The target is a phage major tail protein of the TP901-1 family, from Alphaproteobacteria.

Target sequence: MAAQQGKELLLKIHDGTDYQLIGGFTSNNFTINGETVDVTTKDSAGFKEYLDGAGVRFISTTGEGVFMNDAAFGVAHGYVLAGTHPDCQLIVPGFGTYTGRFAIKSLQMTGTQEGAVTYSFDLESAGVITFA

Starting minibinder: SEEEIRAVLEQAALHYIRIYKKFVGIDRKVLFKYMMKYEKFMKRVKKAGLSAKDMKKQINDYLDDMEAKLQAVAEAEAAAANNN

The predicted pose of the binder on its target:
Amino acid sequence: MAAQQGKELLLKIHDGTDYQLIGGFTSNNFTINGETVDVTTKDSAGFKEYLDGAGVRFISTTGEGVFMNDAAFGVAHGYVLAGTHPDCQLIVPGFGTYTGRFAIKSLQMTGTQEGAVTYSFDLESAGVITFA
Amino acid sequence: SEEEIRAVLEQAALHYIRIYKKFVGIDRKVLFKYMMKYEKFMKRVKKAGLSAKDMKKQINDYLDDMEAKLQAVAEAEAAAANNN
Repeated sequence: MAAQQGKELLLKIHDGTDYQLIGGFTSNNFTINGETVDVTTKDSAGFKEYLDGAGVRFISTTGEGVFMNDAAFGVAHGYVLAGTHPDCQLIVPGFGTYTGRFAIKSLQMTGTQEGAVTYSFDLESAGVITFA
Repeated sequence: SEEEIRAVLEQAALHYIRIYKKFVGIDRKVLFKYMMKYEKFMKRVKKAGLSAKDMKKQINDYLDDMEAKLQAVAEAEAAAANNN
């Protein structure tokens, strides 16, 4: 059996009123407290260890995805331009959600194709992260 | 102070997001043009060494002007659609 490629994560960013779904992305690299985490497995033991121990001090991930819609792009872009750290939810399907402030370190947009805007980004946590 | 500047920039992000969402229905090329102009402005204003008060005024004045211009574009596009 061929191994499954990456797991799609979901990103929500608080737009001042509600958490706005930005879209899904394929994570190329995901680290917690400086250790790489394999998000493609169904085994959550590594995630649980960070939650039950010293907690999550730092999360970093890079990936590519498609914005849910034009409004979702505007939300992400507004925070990148300001250089501020929005409240975000980084959702790992099947495991849970990391909630806290994140820096969008880079946001690269490709294409103006009808219906969707593709992107790549680099996210880093910018404070305390909680998991549920 | 740096905390005051961060607060100004946080409000700037929210203000821009409100404008963007209001005008997401206009021609994408026009909307993108205004986004790139705002990006250039934000890079300049953040480097200017302004007080939080002066930065807030400049950003608010810029965004108010941008909103007025986008409103005019939206009205012109609506008028063109009615004439066709």

All structures and binding outcomes here were predicted by computer, and none was measured in an experiment.

## Step 1: Arg6Tyr and Val24Phe

Arg6Tyr, in the binder's first helix, and Val24Phe, in the following loop, were together predicted to enhance affinity. Arg6 had only grazed the target's Thr84, whereas tyrosine packed against it and hydrogen-bonded to Arg101 and the His85 backbone. Phe24 extended valine's contact with the target's Asp70 to Asn69 and Ala71. Either ring may have helped by covering more surface, and the pair became the working design.

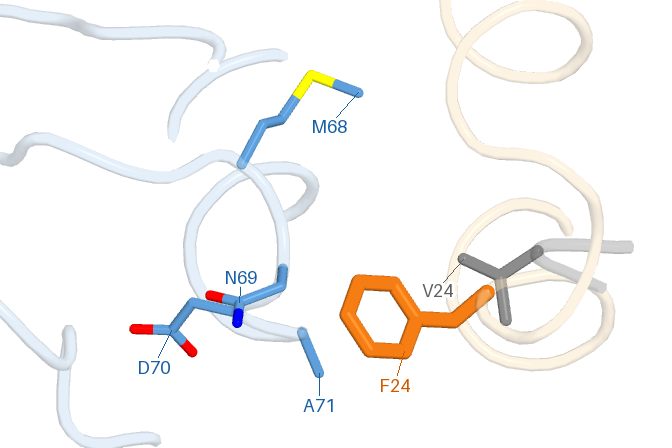
Val24Phe beside target Met68, Asn69, Asp70 and Ala71, with the old side chain gray, the new one orange and the target's residues blue. Each close-up shows one of several predicted models, with close polar atoms joined by dashes; the text follows the consensus of the predictions, so the two can differ.

## Step 2: Phe32His and Glu39Asn

The Phe32His and Glu39Asn variant, altered in the second helix, was modelled as a weaker binder. Phe32 had rested on the target's Met68 and Met109, while histidine found no lasting contact. Asn39 still touched the target's Leu81, as glutamate had. A polar ring may have suited the greasy methionines poorly.

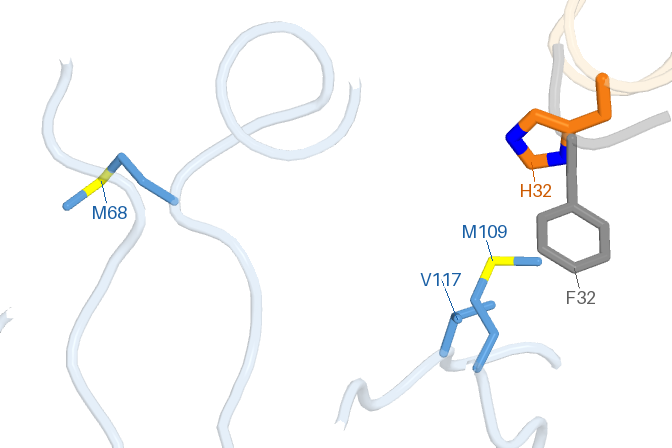
Phe32His with target Met68, Met109 and Val117.

## Step 3: Tyr34Met and Lys47Ser

As a result of Tyr34Met and Lys47Ser, predicted affinity fell sharply. Neither second-helix residue had made steady contact with the target, yet the variant could not be placed reliably. The contacts did not explain this loss.

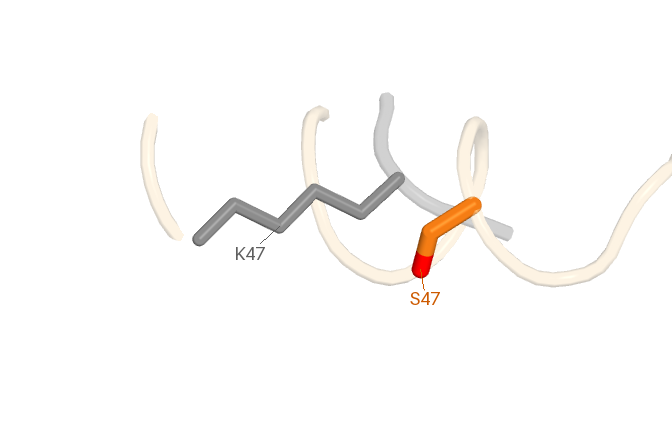
Lys47Ser laid onto the earlier design's pose, with no target residue near enough to draw.

## Step 4: Met35Trp and Glu39Ala

Introduced into the second helix, Met35Trp and Glu39Ala severely compromised predicted affinity. Met35 had lain against the target's Phe73 and His77, and Glu39 against Leu81. No dependable complex emerged. Tryptophan may have been too bulky, or alanine too short.

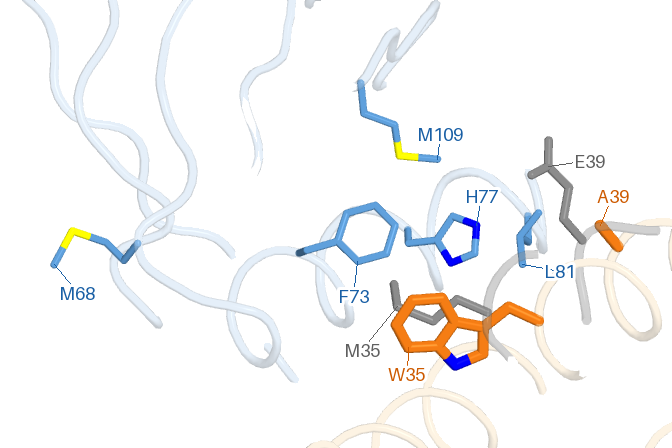
Met35Trp and Glu39Ala with target Met68, Phe73, His77, Leu81 and Met109.

## Step 5: Leu9Val and Phe24Leu

The prediction for Leu9Val with Phe24Leu was reduced affinity. In the first helix, Val9 settled against the target's Ala82 and Thr84, which leucine had only brushed. Leu24 kept the target's Asp70 and Ala71 but lost Asn69. Either that loss or valine's poor fit to helical geometry could have contributed.

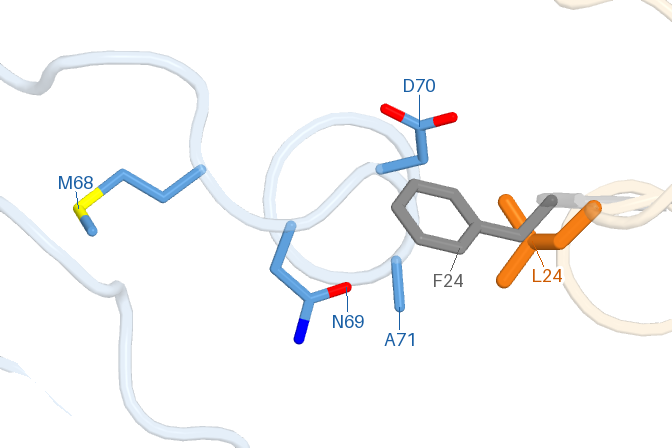
Phe24Leu with target Met68, Asn69, Asp70 and Ala71.

## Step 6: Tyr16Asn and Phe32Leu

Modelled with the target, the Tyr16Asn and Phe32Leu variant seemed a far weaker binder and had no convincing pose. Tyr16, in the first helix, had hydrogen-bonded to the target's His77 and lain over it and Gly78. Glycine leaves room for a flat ring, which asparagine probably could not fill. Phe32's ring also left the target's methionines, so the cause remained uncertain.

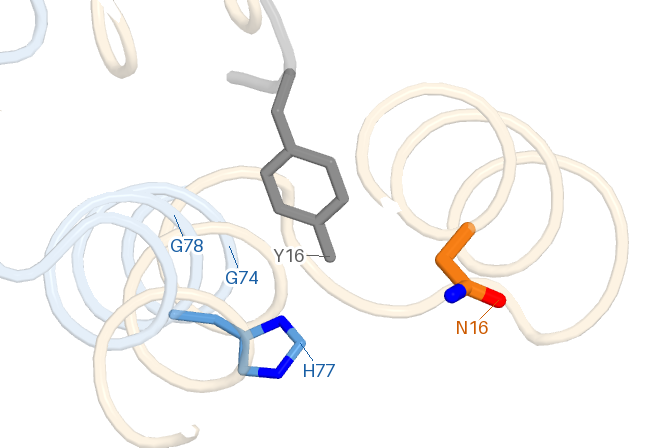
Tyr16Asn laid onto the earlier pose, with target Gly74, His77 and Gly78.

## Step 7: Leu9Val and Glu39Phe

With Leu9Val and Glu39Phe, computed affinity dropped steeply, leaving no trustworthy pose. Leu9 had been peripheral, while Glu39 had leaned on the target's Leu81. Val9 had allowed docking in step 5, which cast suspicion on Phe39, even though its target neighbour was hydrophobic.

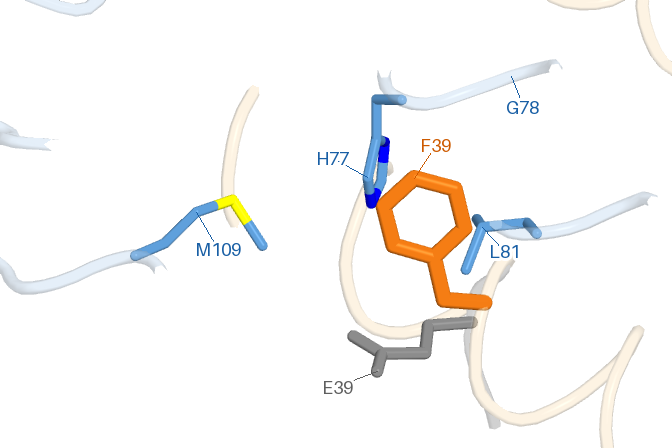
Glu39Phe laid onto the earlier pose, with target His77, Gly78, Leu81 and Met109.

## Step 8: Phe24Val and Met36Lys

Phe24Val and the second-helix mutation Met36Lys left predicted affinity about the same. Val24 touched only the target's Asp70, and Lys36 gave up methionine's contact with the target's Met109. Other contacts shifted and may have compensated, but the ring at position 24 looked dispensable here. The working design stayed unchanged.

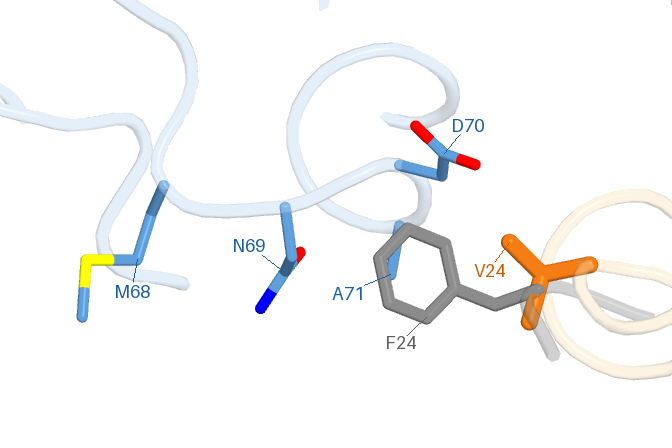
Phe24Val with target Met68, Asn69, Asp70 and Ala71.

## Step 9: Tyr6Gln and Gln58Glu

Tyr6Gln and Gln58Glu were computed to be affinity-reducing. Gln6 only skimmed the target's Gly83 and Thr84, losing tyrosine's packing and its hydrogen bonds to His85 and Arg101. Position 58, in the third helix, had no steady contact either way, so losing tyrosine was the likelier cause.

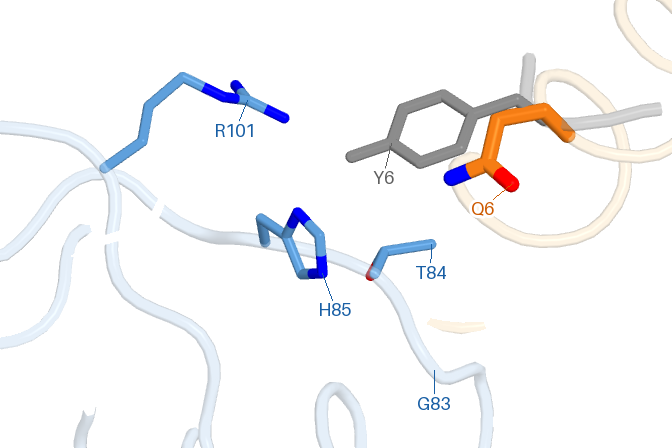
Tyr6Gln with target Gly83, Thr84, His85 and Arg101.

## Step 10: Leu9Lys and Met35Ala

The Leu9Lys and Met35Ala variant was modelled as a stronger binder. Lys9 packed against the target's Ala82, while Ala35 gave up methionine's hold on Phe73 and scarcely reached His77. The binder's Tyr20 now met the target's Phe73, though it lost its hydrogen bond to the Asp70 backbone, and the binder's Lys21 gained contacts with Asp15 and Gln20. Trimming position 35 may have let the helices settle better. Both mutations joined the working design.

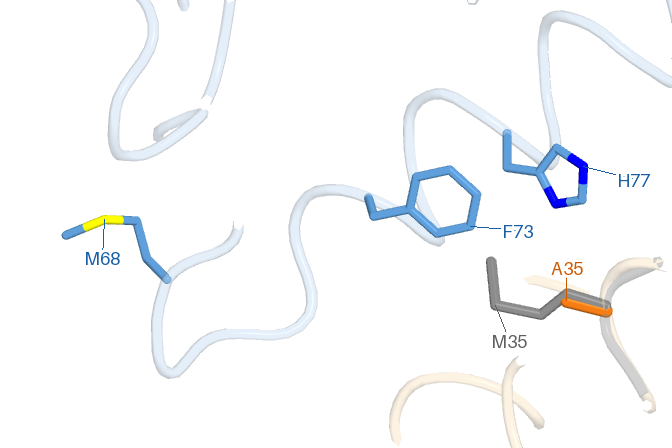
Met35Ala with target Met68, Phe73 and His77.

## Step 11: Leu14Ala and Met42Ile

Following Leu14Ala and Met42Ile, predicted affinity decreased. Leu14, in the first helix, had lightly touched the target's Asp15, Gly16 and Tyr79, and alanine fell short of them. Ile42, in the second, preserved methionine's packing on the target's Leu81. The binder's Lys21 also lost its recent gains, so leucine may have supported this edge of the interface.

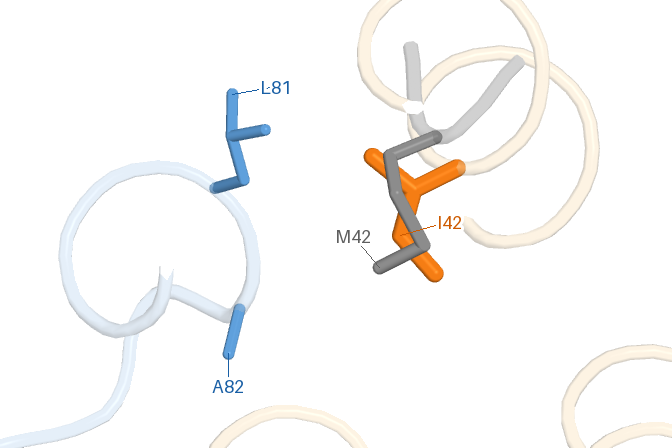
Met42Ile with target Leu81 and Ala82.

## Step 12: Tyr6Asp and Ile17Val

Placed in the first helix, Tyr6Asp and Ile17Val greatly weakened modelled binding, and no reliable pose remained. Ile17 had nestled against the target's Val75 and Tyr79, a hydrophobic patch that the shorter valine may have underfilled. Aspartate also removed Tyr6's ring from the target's Thr84, so either mutation could have mattered.

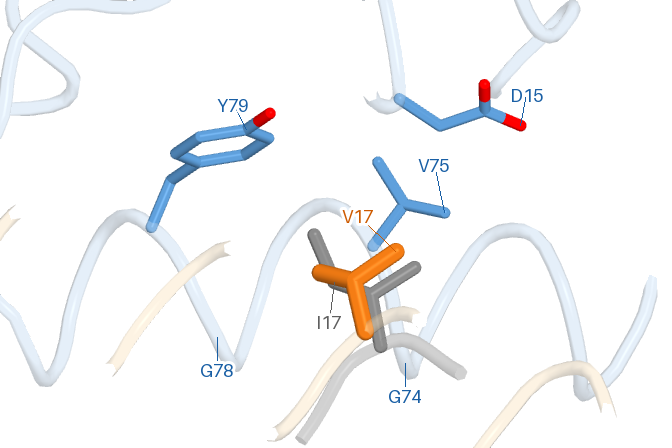
Ile17Val with target Asp15, Gly74, Val75, Gly78 and Tyr79.

## Step 13: Lys29Ala and Glu39Lys

The forecast for Lys29Ala and Glu39Lys, both in the second helix, was much lower affinity, with no credible complex. Lys29 had made no steady contact, but Glu39 by now hydrogen-bonded to the target's His77 as well as touching Leu81. Lysine cannot accept a hydrogen bond, making the charge reversal the more plausible cause.

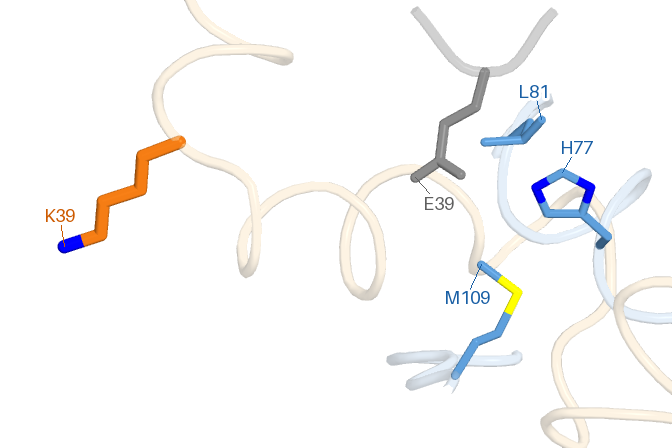
Glu39Lys laid onto the earlier pose, with target His77, Leu81 and Met109.

## Step 14: Gln11Ala and Tyr20Phe

The variant with Gln11Ala and Tyr20Phe, both in the first helix, appeared to bind more strongly in the model. Position 11 made no steady contact before or after. Phe20 retained tyrosine's packing on the target's Phe73 and Gly74 and traded Ala71 for Asp70. Shedding a hydroxyl that no longer bonded to the target may have helped, as may alanine's preference for helices. Both mutations entered the working design.

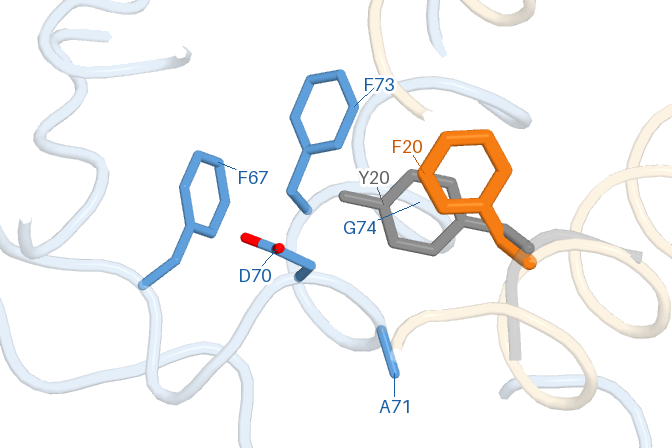
Tyr20Phe with target Phe67, Asp70, Ala71, Phe73 and Gly74.

## Step 15: Tyr16Gln and Phe32Met

Tyr16Gln and Phe32Met caused a large fall in predicted affinity, and the docking became uncertain. Tyr16 had covered the target's Gly74, His77 and Gly78, while Phe32 had come to rest on Asp70 and Phe73. Flexible side chains probably could not reproduce those flat packing surfaces.

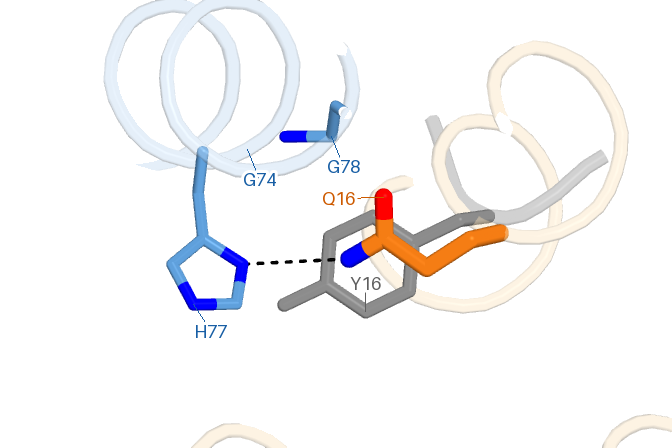
Tyr16Gln with target Gly74, His77 and Gly78.

## Step 16: Tyr16Glu and Leu31Phe

Built into the binder, Tyr16Glu and Leu31Phe left expected affinity badly compromised and the pose unresolved. Leu31, in the second helix, had only just reached the target's Asp70. A larger residue there may have crowded its neighbours, while Glu16 replaced the ring over the target's glycines with a charge that would be costly to bury.

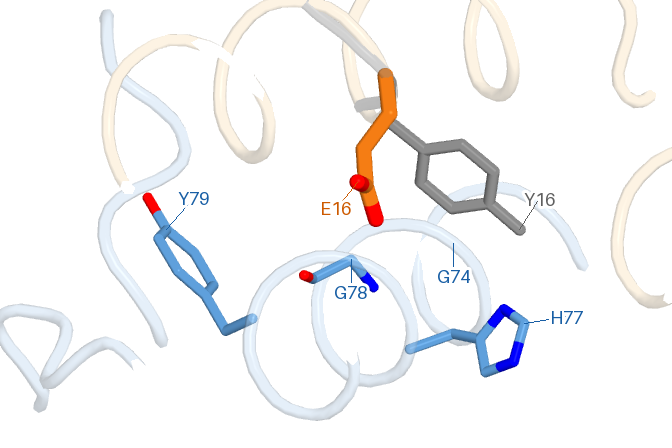
Tyr16Glu laid onto the earlier pose, with target Gly74, His77, Gly78 and Tyr79.

## Step 17: Glu10Ile and Tyr16Asn

Glu10Ile with Tyr16Asn was predicted to be strongly affinity-reducing, and gave no secure pose. Glu10, in the first helix, had formed a salt bridge with the target's Arg101, which isoleucine cannot make. Because Tyr16's ring went too, the bridge's own worth remained unknown.

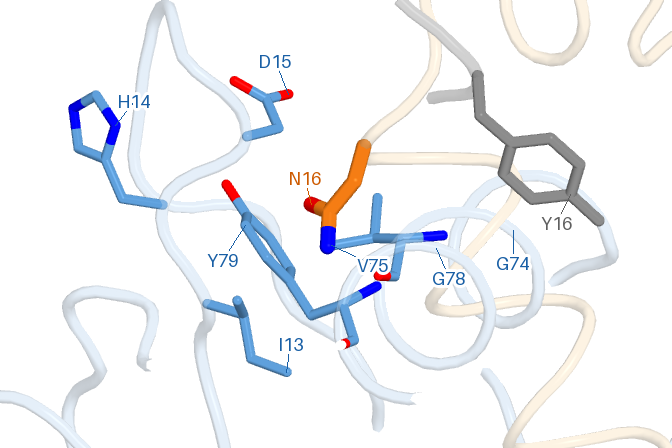
Tyr16Asn laid onto the earlier pose, with target Ile13, His14, Asp15, Gly74, Val75, Gly78 and Tyr79.

## Step 18: Tyr16Phe and Glu39Val

The Tyr16Phe and Glu39Val variant was modelled as a much weaker binder, without a dependable placement. The ring survived at position 16, but neither new side chain could hydrogen-bond to the target's His77 as the originals had. This suggested that packing alone was not enough there, although it did not separate the two mutations.

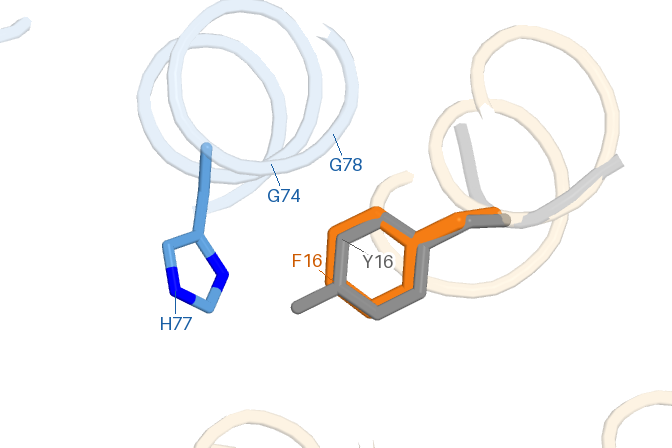
Tyr16Phe laid onto the earlier pose, with target Gly74, His77 and Gly78.

## Step 19: Tyr16Gln and Ala35Pro

After Tyr16Gln and Ala35Pro, computed affinity plunged and no pose was convincing. Ala35 had sat lightly beside the target's Phe73 and His77. Proline may have distorted the second helix, on top of the loss of Tyr16's packing and hydrogen bond.

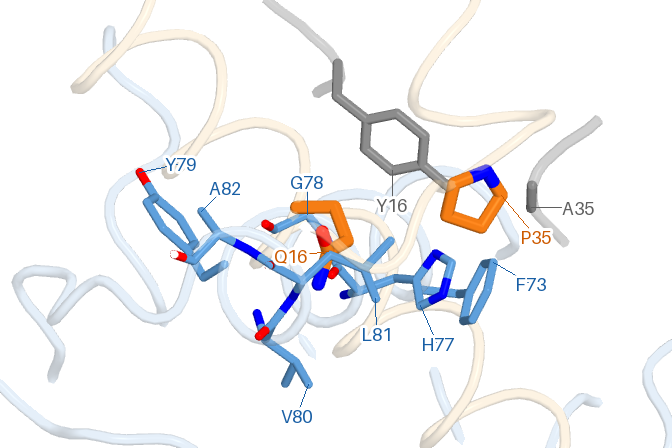
Tyr16Gln and Ala35Pro laid onto the earlier pose, with target Phe73 and His77 through Ala82.

## What this target wants

The best design came from step 14 and carried Arg6Tyr, Leu9Lys, Gln11Ala, Tyr20Phe, Val24Phe and Met35Ala. It was predicted to bind far better than the starting design, with a confidently modelled interface.

Final sequence: SEEEIYAVKEAAALHYIRIFKKFFGIDRKVLFKYAMKYEKFMKRVKKAGLSAKDMKKQINDYLDDMEAKLQAVAEAEAAAANNN

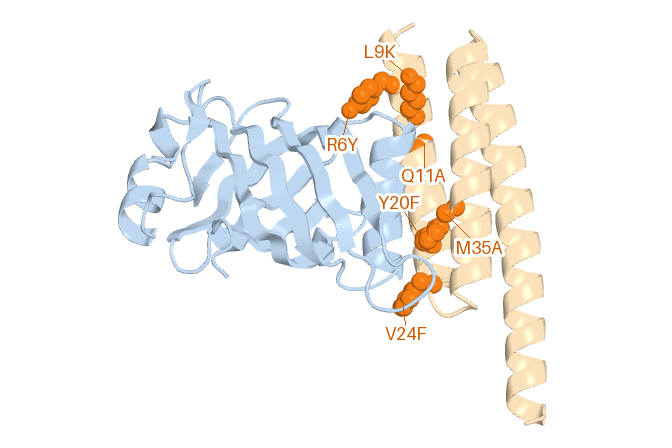
The final complex, with the target pale blue, the binder pale orange and side chains that differ from the start as orange spheres.

The predictions favor a binder that wraps the target's helical stretch from Asp70 to Ala82. At its centre, they favor binder Tyr16 over the target's glycines, Phe20 and Phe32 against Phe73, and Ile17 against Val75 and Tyr79, with a small residue at position 35. Binder Tyr16 and Glu39 both hydrogen-bonded to the target's His77, and every variant replacing either fared worse, though always alongside a second mutation.

Toward the edges, the favored design placed Tyr6 on the target's Thr84, Ala13 on Tyr79, and Tyr38 and Glu39 on Leu81, whose backbone hydrogen-bonded to binder Lys46. Binder Glu10, Lys21 and Arg28 formed salt bridges with target Arg101, Asp15 and Asp70, respectively, though their individual value was not established. Phe24 seemed more negotiable.

The models argue against removing the rings at binder positions 6, 16 and 32, shortening Ile17, replacing Glu39, or putting tryptophan or proline at position 35. They also suggest care with Tyr34 and Lys47, whose joint replacement was costly despite their lack of steady contact with the target.